User: What surface does this minibinder cover on arsenate reductase from Stagnihabitans tardus?

Target: MTILGLSTCDTTKLALKTLTQKGIEARLRDIRAEPLSDQEIDRIVMEFGDRAVNKQSTTYRSFSAFLRESEPEAQIKAQAAVMKRPVITDGTTWTLGWTPETEARWS

Starting binder: NKEVEELKEKLKRNKEKIKEAVKRGEKKLYRYRLSVRIRPSDSREKEQAIREARRFAEELKRELPGKTVTVTEYEDMVVIRVNGQMVVGVRLN

Predicted complex (target, then binder):
Amino acid sequence: MTILGLSTCDTTKLALKTLTQKGIEARLRDIRAEPLSDQEIDRIVMEFGDRAVNKQSTTYRSFSAFLRESEPEAQIKAQAAVMKRPVITDGTTWTLGWTPETEARWS
Amino acid sequence: NKEVEELKEKLKRNKEKIKEAVKRGEKKLYRYRLSVRIRPSDSREKEQAIREARRFAEELKRELPGKTVTVTEYEDMVVIRVNGQMVVGVRLN
């Protein structure tokens, strides 16, 4: 099981801490250090669409008008920090965010 | 084979939505993205699903003159784009 996010992100760290404390093997993958591949970005957009992009973030607000009108894949590729975090996967199941439902799914 | 027939029907509906959007002058074609999962029982069904995705892309090329249509085939996923925008994603596992 892989937790895709940023090592400095509180929610991503909470997800890792919670799953580890339950004895569940999970690896945090920092997507600035290990960037998402084109395939992974395409898969995330297939699963979540526009919901994968945090339009409330300062990263999103700093985009040019051209980039703000671009598709989600282009936005995430341009600035990984714009993607909502964490994204958790075992290769088959993919979830977005850290909620009671997400925790139950991975526990 | 039932899933492949459902894929064909979903692709036909999606094509009509994309064509209507283009006629209306819409720029954000990714809003009509179709995401579908096929769980082929064998390699034959997997190849059949890939062929249907490729056929759909060829139809789009013919029916949307002036648009660029591309197909990206991953090991277990096929993505079809119009003017760089994902309009179909087919998962094969």

Reply: It covers a largely helical, acidic patch, including the target's Asp42, Glu47, Glu71 and Glu73, along with basic Arg43 and nonpolar Val45 and Met46. The binder meets it with strands bearing Ser35, Tyr74, Met77, Val79, Arg81, Met86 and Arg91, and a loop bearing Lys28, Tyr30 and Arg33. All structures and binding changes here are computed, not measured.

User: What do the binder substitutions Glu3Ala and Val88Ala do?

Reply: They are predicted to be advantageous, and this design becomes the running best. Neither position, in the first helix and fourth strand respectively, steadily contacts the target before or after, so the effect is probably indirect. Elsewhere, binder Arg33 gains hydrogen bonds to the backbone of target Val45 and Met46.

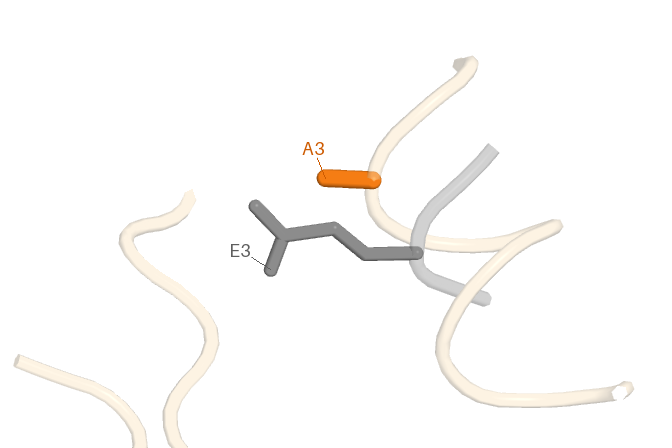
Glu3Ala, with no target residue near enough to draw; close-ups show old side chains gray, new ones orange and target residues blue. The close-ups each come from a single predicted structure, whose polar contacts are dashed; the description keeps to bonds found in a majority of the models.

User: What about Gln85Tyr with Gly89Glu?

Reply: This design is predicted to bind far worse, and has no reliable placement on the target. In the binder's fourth strand, Gln85 has no steady partner, while Gly89 grazes target Met46. Glutamate may bring unwelcome bulk and charge beside that methionine, though neither substitution is isolated.

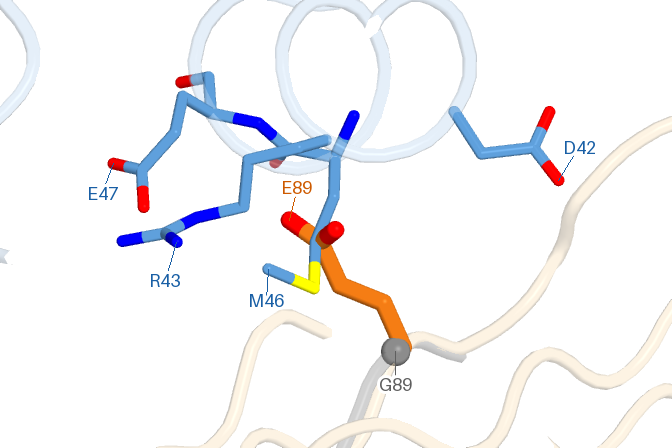
Gly89Glu laid onto the earlier pose, with target Asp42, Arg43, Met46 and Glu47.

User: And Tyr74His, Met77Asn and Gly84Phe?

Reply: Together they are predicted to be very damaging, leaving the new contacts uncertain. In the running best, binder Tyr74 hydrogen-bonds to target Asp42, Met77 lies against target Asp42, Arg43 and Met46, and Gly84 skims target Glu71. Smaller, polar replacements at 74 and 77 may cover the target helix poorly.

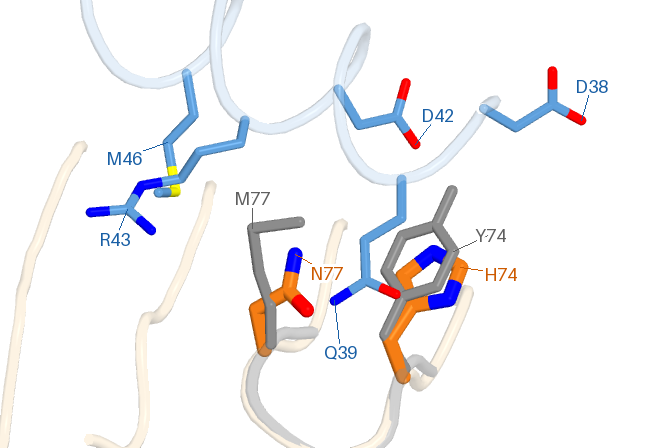
Met77Asn and Tyr74His laid onto the earlier pose, with target Gln39, Asp42, Arg43 and Met46.

User: How does Met77Arg with Asn83Asp fare?

Reply: Much worse binding is predicted, with no dependable bound arrangement. The binder's loop residue Asn83 has no steady contact to lose. Arginine at 77 would put a positive charge beside target Arg43, a plausible source of repulsion.

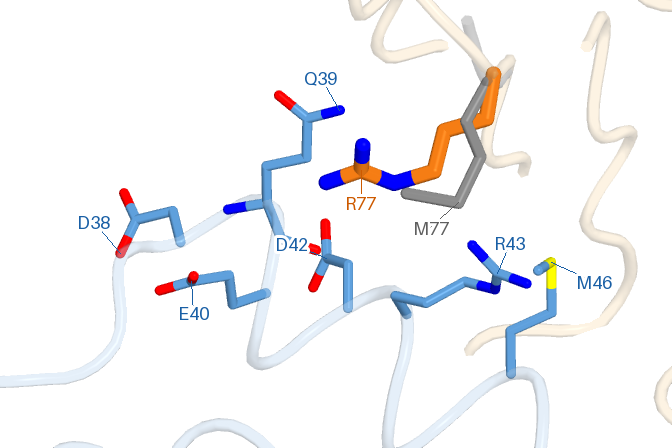
Met77Arg laid onto the earlier pose, with target Asp42, Arg43 and Met46.

User: What happens with Tyr74Glu, Gln85His and Val90Ile?

Reply: The design is predicted to bind worse. Binder Glu74 hydrogen-bonds to target Gln39 but loses tyrosine's hold on target Asp42, as might be expected between acids. Binder His85 and Ile90 only brush the target, and Arg33 loses its hydrogen bonds to the target backbone.

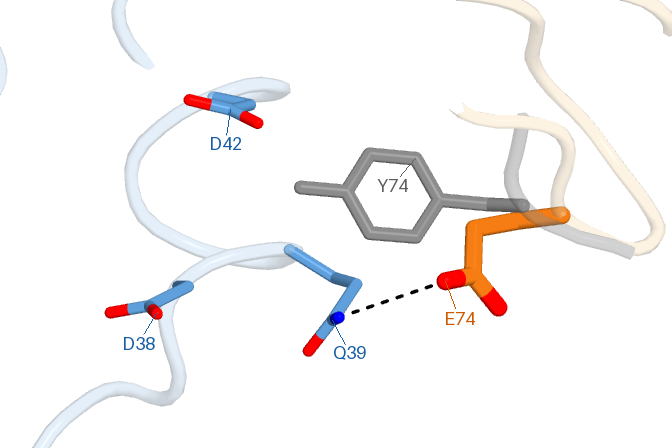
Tyr74Glu with target Asp38, Gln39 and Asp42.

User: What about Arg33Met, Arg37Lys and Arg81Asn?

Reply: These are predicted to be highly damaging. Binder Met33 still rests on target Met46, but its side chain cannot donate arginine's hydrogen bonds. Binder Lys37 loses a faint contact with target Thr92, and Asn81 gives up salt bridges to target Asp42 and Glu73, probably a costly loss on this acidic surface.

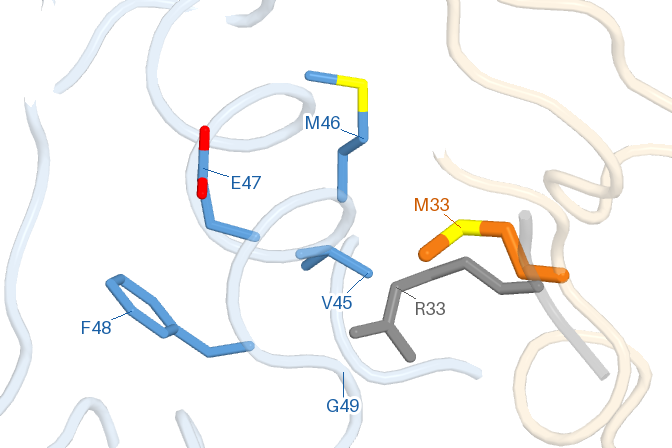
Arg33Met with target Val45, Met46 and Glu47.

User: And Arg33Val, Tyr74Lys and Gly84Asn?

Reply: This combination is predicted to bind far worse, and its position on the target is unresolved. Valine cannot reproduce binder Arg33's hydrogen bonds, and lysine lacks the ring that lies against target Gln39 and Asp42. Either loss could matter, as could the added bulk at binder position 84.

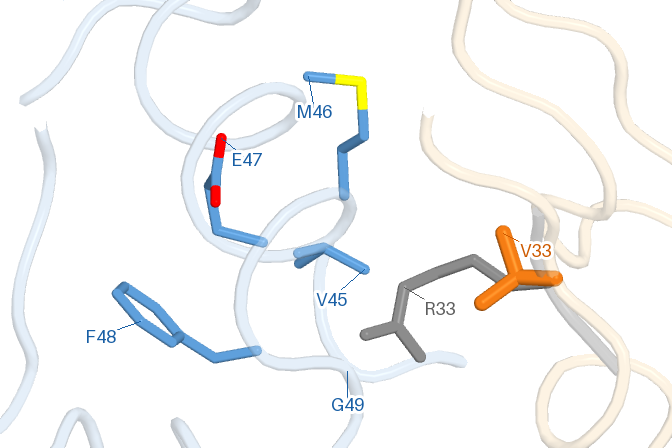
Arg33Val laid onto the earlier pose, with target Val45, Met46 and Glu47.

User: How about Arg33Lys, Tyr74Phe and Met77Trp?

Reply: They are predicted to be severely damaging, with no trustworthy complex to inspect. Each keeps some of its chemistry, but lysine is shorter than arginine, phenylalanine lacks the hydroxyl for bonding to target Asp42, and tryptophan may be too large beside target Arg43 and Met46.

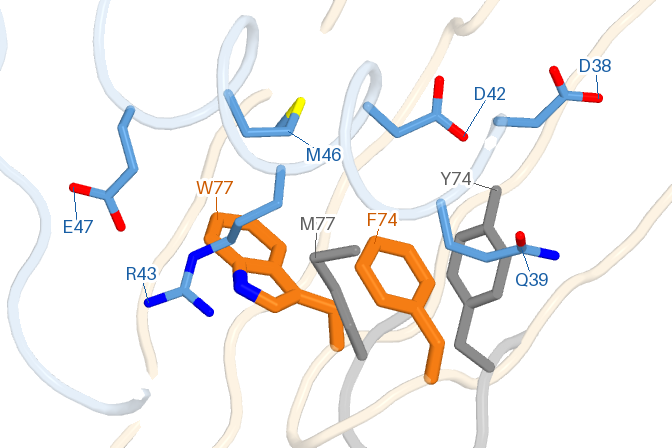
Tyr74Phe and Met77Trp with target Gln39, Asp42, Arg43 and Met46.

User: What do Tyr74Val and Arg81Glu do?

Reply: The prediction is far worse binding, without a settled placement. Valine removes the binder's aromatic cover over target Gln39 and Asp42. Reversing the charge at binder position 81 probably turns attraction to target Asp42 and Glu73 into repulsion.

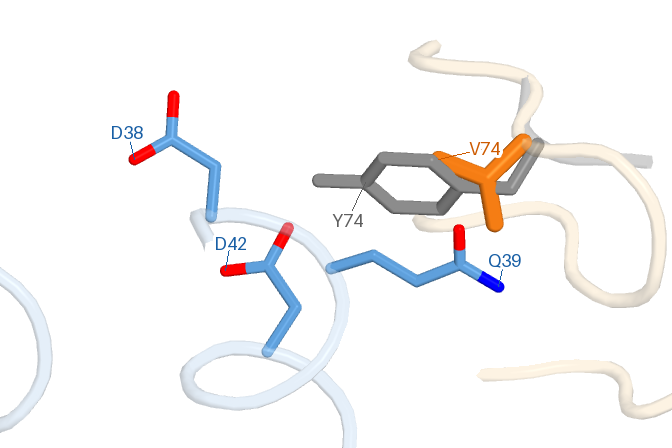
Tyr74Val laid onto the earlier pose, with target Asp38, Gln39 and Asp42.

User: And Ser35Phe with Arg81His?

Reply: This pair is predicted to be very damaging. Binder Phe35 presses against target Val45 and Met46, where serine only grazes Met46. However, binder His81 loses arginine's salt bridges and Arg33 loses its hydrogen bonds, which may outweigh the added nonpolar contact.

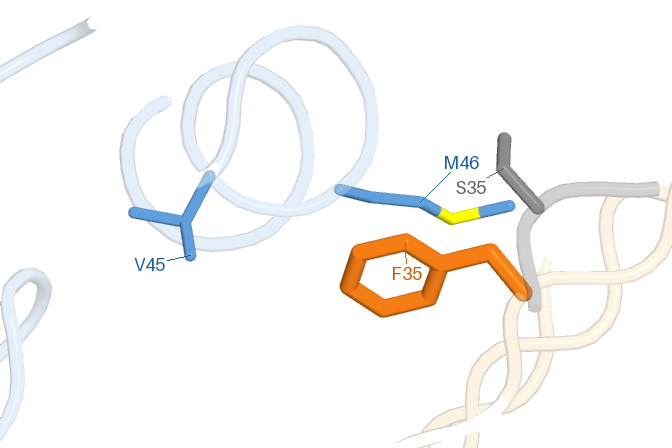
Ser35Phe with target Val45 and Met46.

User: What about Ile18Leu and Ile80Val?

Reply: The design is predicted to bind better and becomes the running best. These positions, in the first helix and third strand, have no steady target contact before or after. Binder Arg37 gains a hydrogen bond to target Thr92's backbone but nears the like-charged target Arg43, while binder Arg33 trades its hydrogen bonds for contact with target Val45. These mixed shifts do not clearly explain the gain.

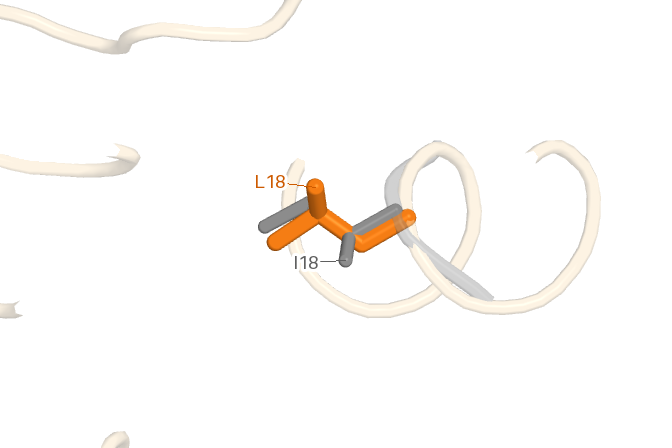
Ile18Leu, with the old binder laid onto the new pose and no target residue near enough to draw.

User: How do Gln85Tyr and Arg91Tyr fare?

Reply: They are predicted to be strongly damaging. Binder Tyr85 settles against target Glu71, while Tyr91 replaces a salt bridge to target Glu47 with a hydrogen bond. Binder Ser35 also loses a hydrogen bond to target Met46's backbone, so the added rings may disturb how the strands sit.

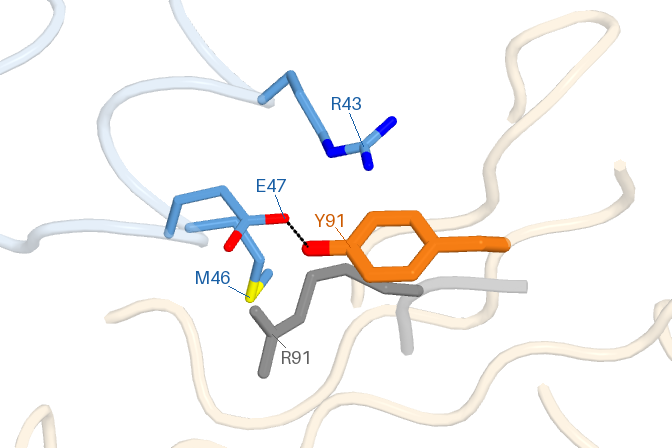
Arg91Tyr with target Arg43, Met46 and Glu47.

User: And Tyr32Leu, Glu75Asp and Arg91Ala?

Reply: This set is predicted to be advantageous and is carried forward in the running best. Binder Ala91 keeps contact with target Met46 while giving up target Arg43 and the Glu47 salt bridge. In the binder's loops, position 32 still has no steady contact and 75 still grazes target Gln39. Removing a bulky positive group near target Arg43 may help, but Arg91Ala cannot take sole credit.

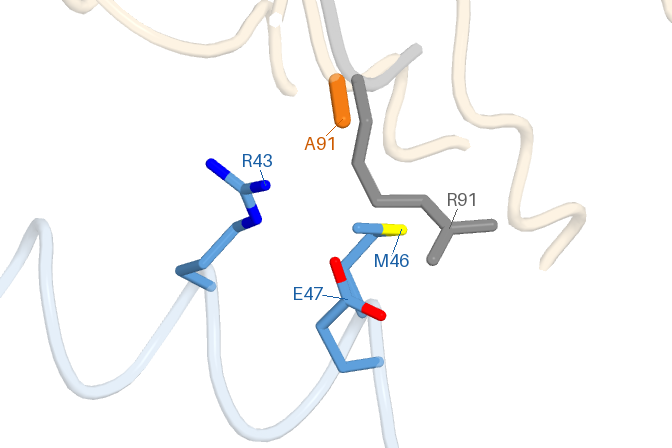
Arg91Ala with target Arg43, Met46 and Glu47.

User: What happens with Met77Phe and Met86Ile?

Reply: They are predicted to be tolerated, with binding about the same, so the running best stays. Binder Phe77 keeps methionine's partners and adds target Gln39. Binder Ile86 adds target Val45 but loses the backbone hydrogen bond to target Glu71, and binder Asp76 loses its bonds to target Gln39 and Arg43. Gains and losses may cancel.

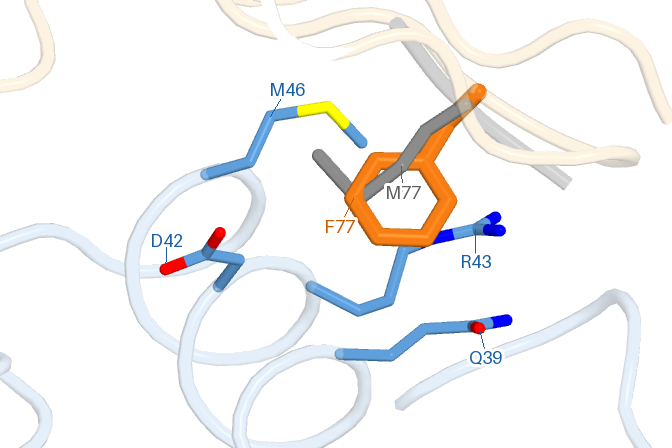
Met77Phe with target Gln39, Asp42, Arg43 and Met46.

User: How about Tyr30Gly, Ser35Val and Met77Arg?

Reply: Far worse binding is predicted, and no convincing complex emerges. Glycine removes the ring resting on target Glu71 and Pro72, valine lacks serine's hydroxyl for bonding to target Met46's backbone, and arginine brings charge beside target Arg43. Any of these could contribute.

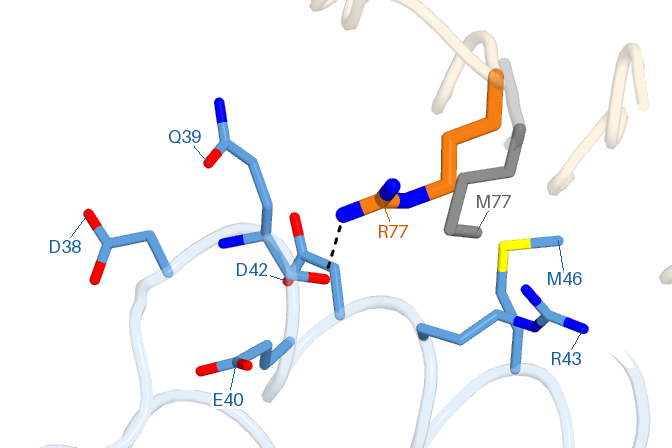
Met77Arg with target Asp42, Arg43 and Met46.

User: And Arg33Met with Met77Asp?

Reply: The pair is predicted to be highly damaging, with the new contacts unclear. In the running best, binder Arg33 leans on target Val45, and Met77 spans target Asp42, Arg43 and Met46. A short, charged aspartate probably covers that stretch poorly and may repel Asp42.

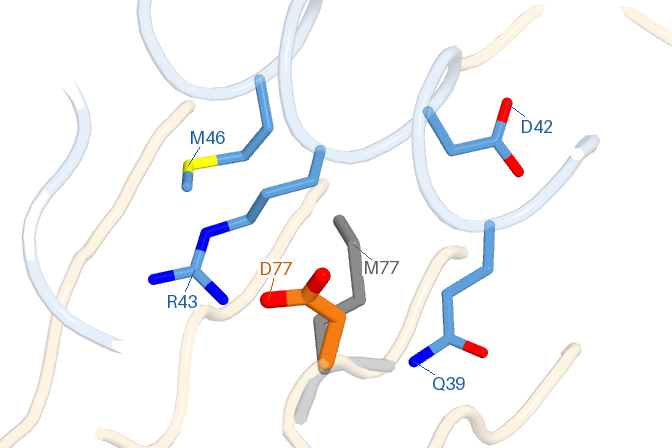
Met77Asp laid onto the earlier pose, with target Gln39, Asp42, Arg43 and Met46.

User: What do Tyr30Gln and Gln85Tyr do?

Reply: This design is predicted to bind about as well, leaving the running best unchanged. Binder Gln30 loses tyrosine's close fit against target Glu71 and Pro72, while Tyr85 makes fuller contact with Glu71 than glutamine does. One ring may compensate for the other.

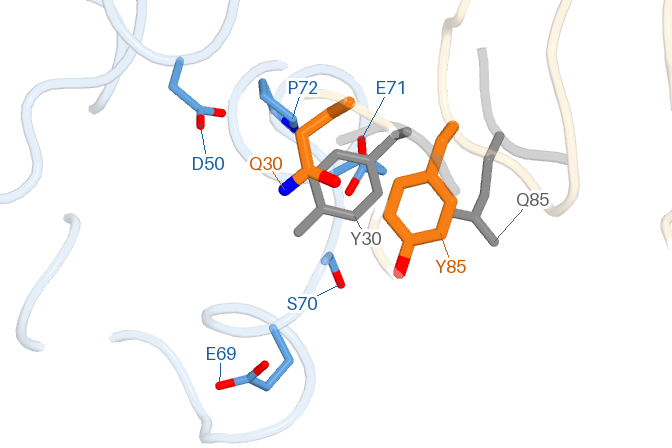
Tyr30Gln and Gln85Tyr with target Asp50, Glu71 and Pro72.

User: What about Lys28Val and Val79Tyr?

Reply: They are predicted to be very damaging. Binder Val28 loses the salt bridge to target Glu69. Binder Tyr79 keeps contact with target Asp42 and adds a hydrogen bond to target Glu73, but binder Met86 comes away from Asp42, which may indicate crowding.

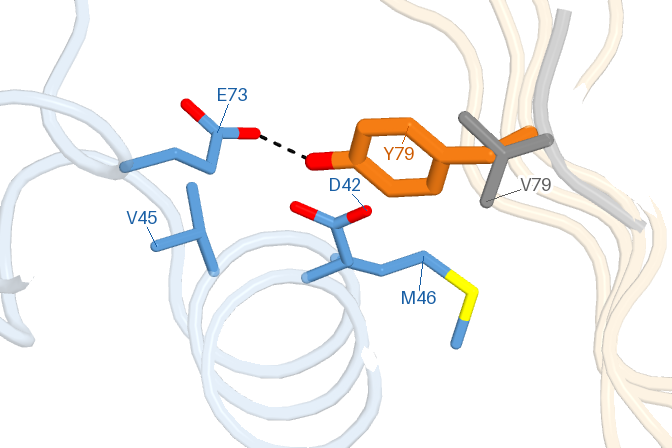
Val79Tyr with target Asp42, Val45, Met46 and Glu73.

User: Which design is best overall?

Reply: The one combining Glu3Ala, Ile18Leu, Tyr32Leu, Glu75Asp, Ile80Val, Val88Ala and Arg91Ala. It is predicted to bind far better than the start, with a confidently modelled interface.

Final binder: NKAVEELKEKLKRNKEKLKEAVKRGEKKLYRLRLSVRIRPSDSREKEQAIREARRFAEELKRELPGKTVTVTEYDDMVVVRVNGQMVAGVALN

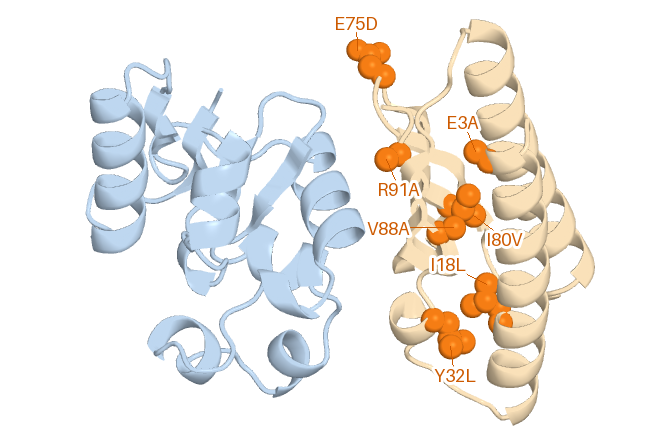
The final complex, with the target pale blue, the binder pale orange and side chains that differ from the start as orange spheres.

User: What does this target want from a binder?

Reply: The predictions favor strands that cover target Asp42 through Met46 with uncharged side chains while pairing with nearby acids. On the binder, that means tyrosine at 74 and arginine at 81 to engage target Asp42, and methionine or perhaps phenylalanine at 77. Beside them, the predictions favor compact valine at 79, methionine or isoleucine at 86, and small residues against target Met46: serine at 35 and alanine at 91. At the edge, the best design keeps binder Lys28 paired with target Glu69, Arg33 against target Val45, and a tyrosine against target Glu71.

The predictions disfavor designs with polar, charged or very large residues at binder position 77, replacements for Tyr74 or Arg81, or rings at 35, 79 or 91. These preferences are inferred from grouped substitutions. Most retained substitutions make little or no target contact, so the predictions favor preserving the central contacts while adjusting the binder around them.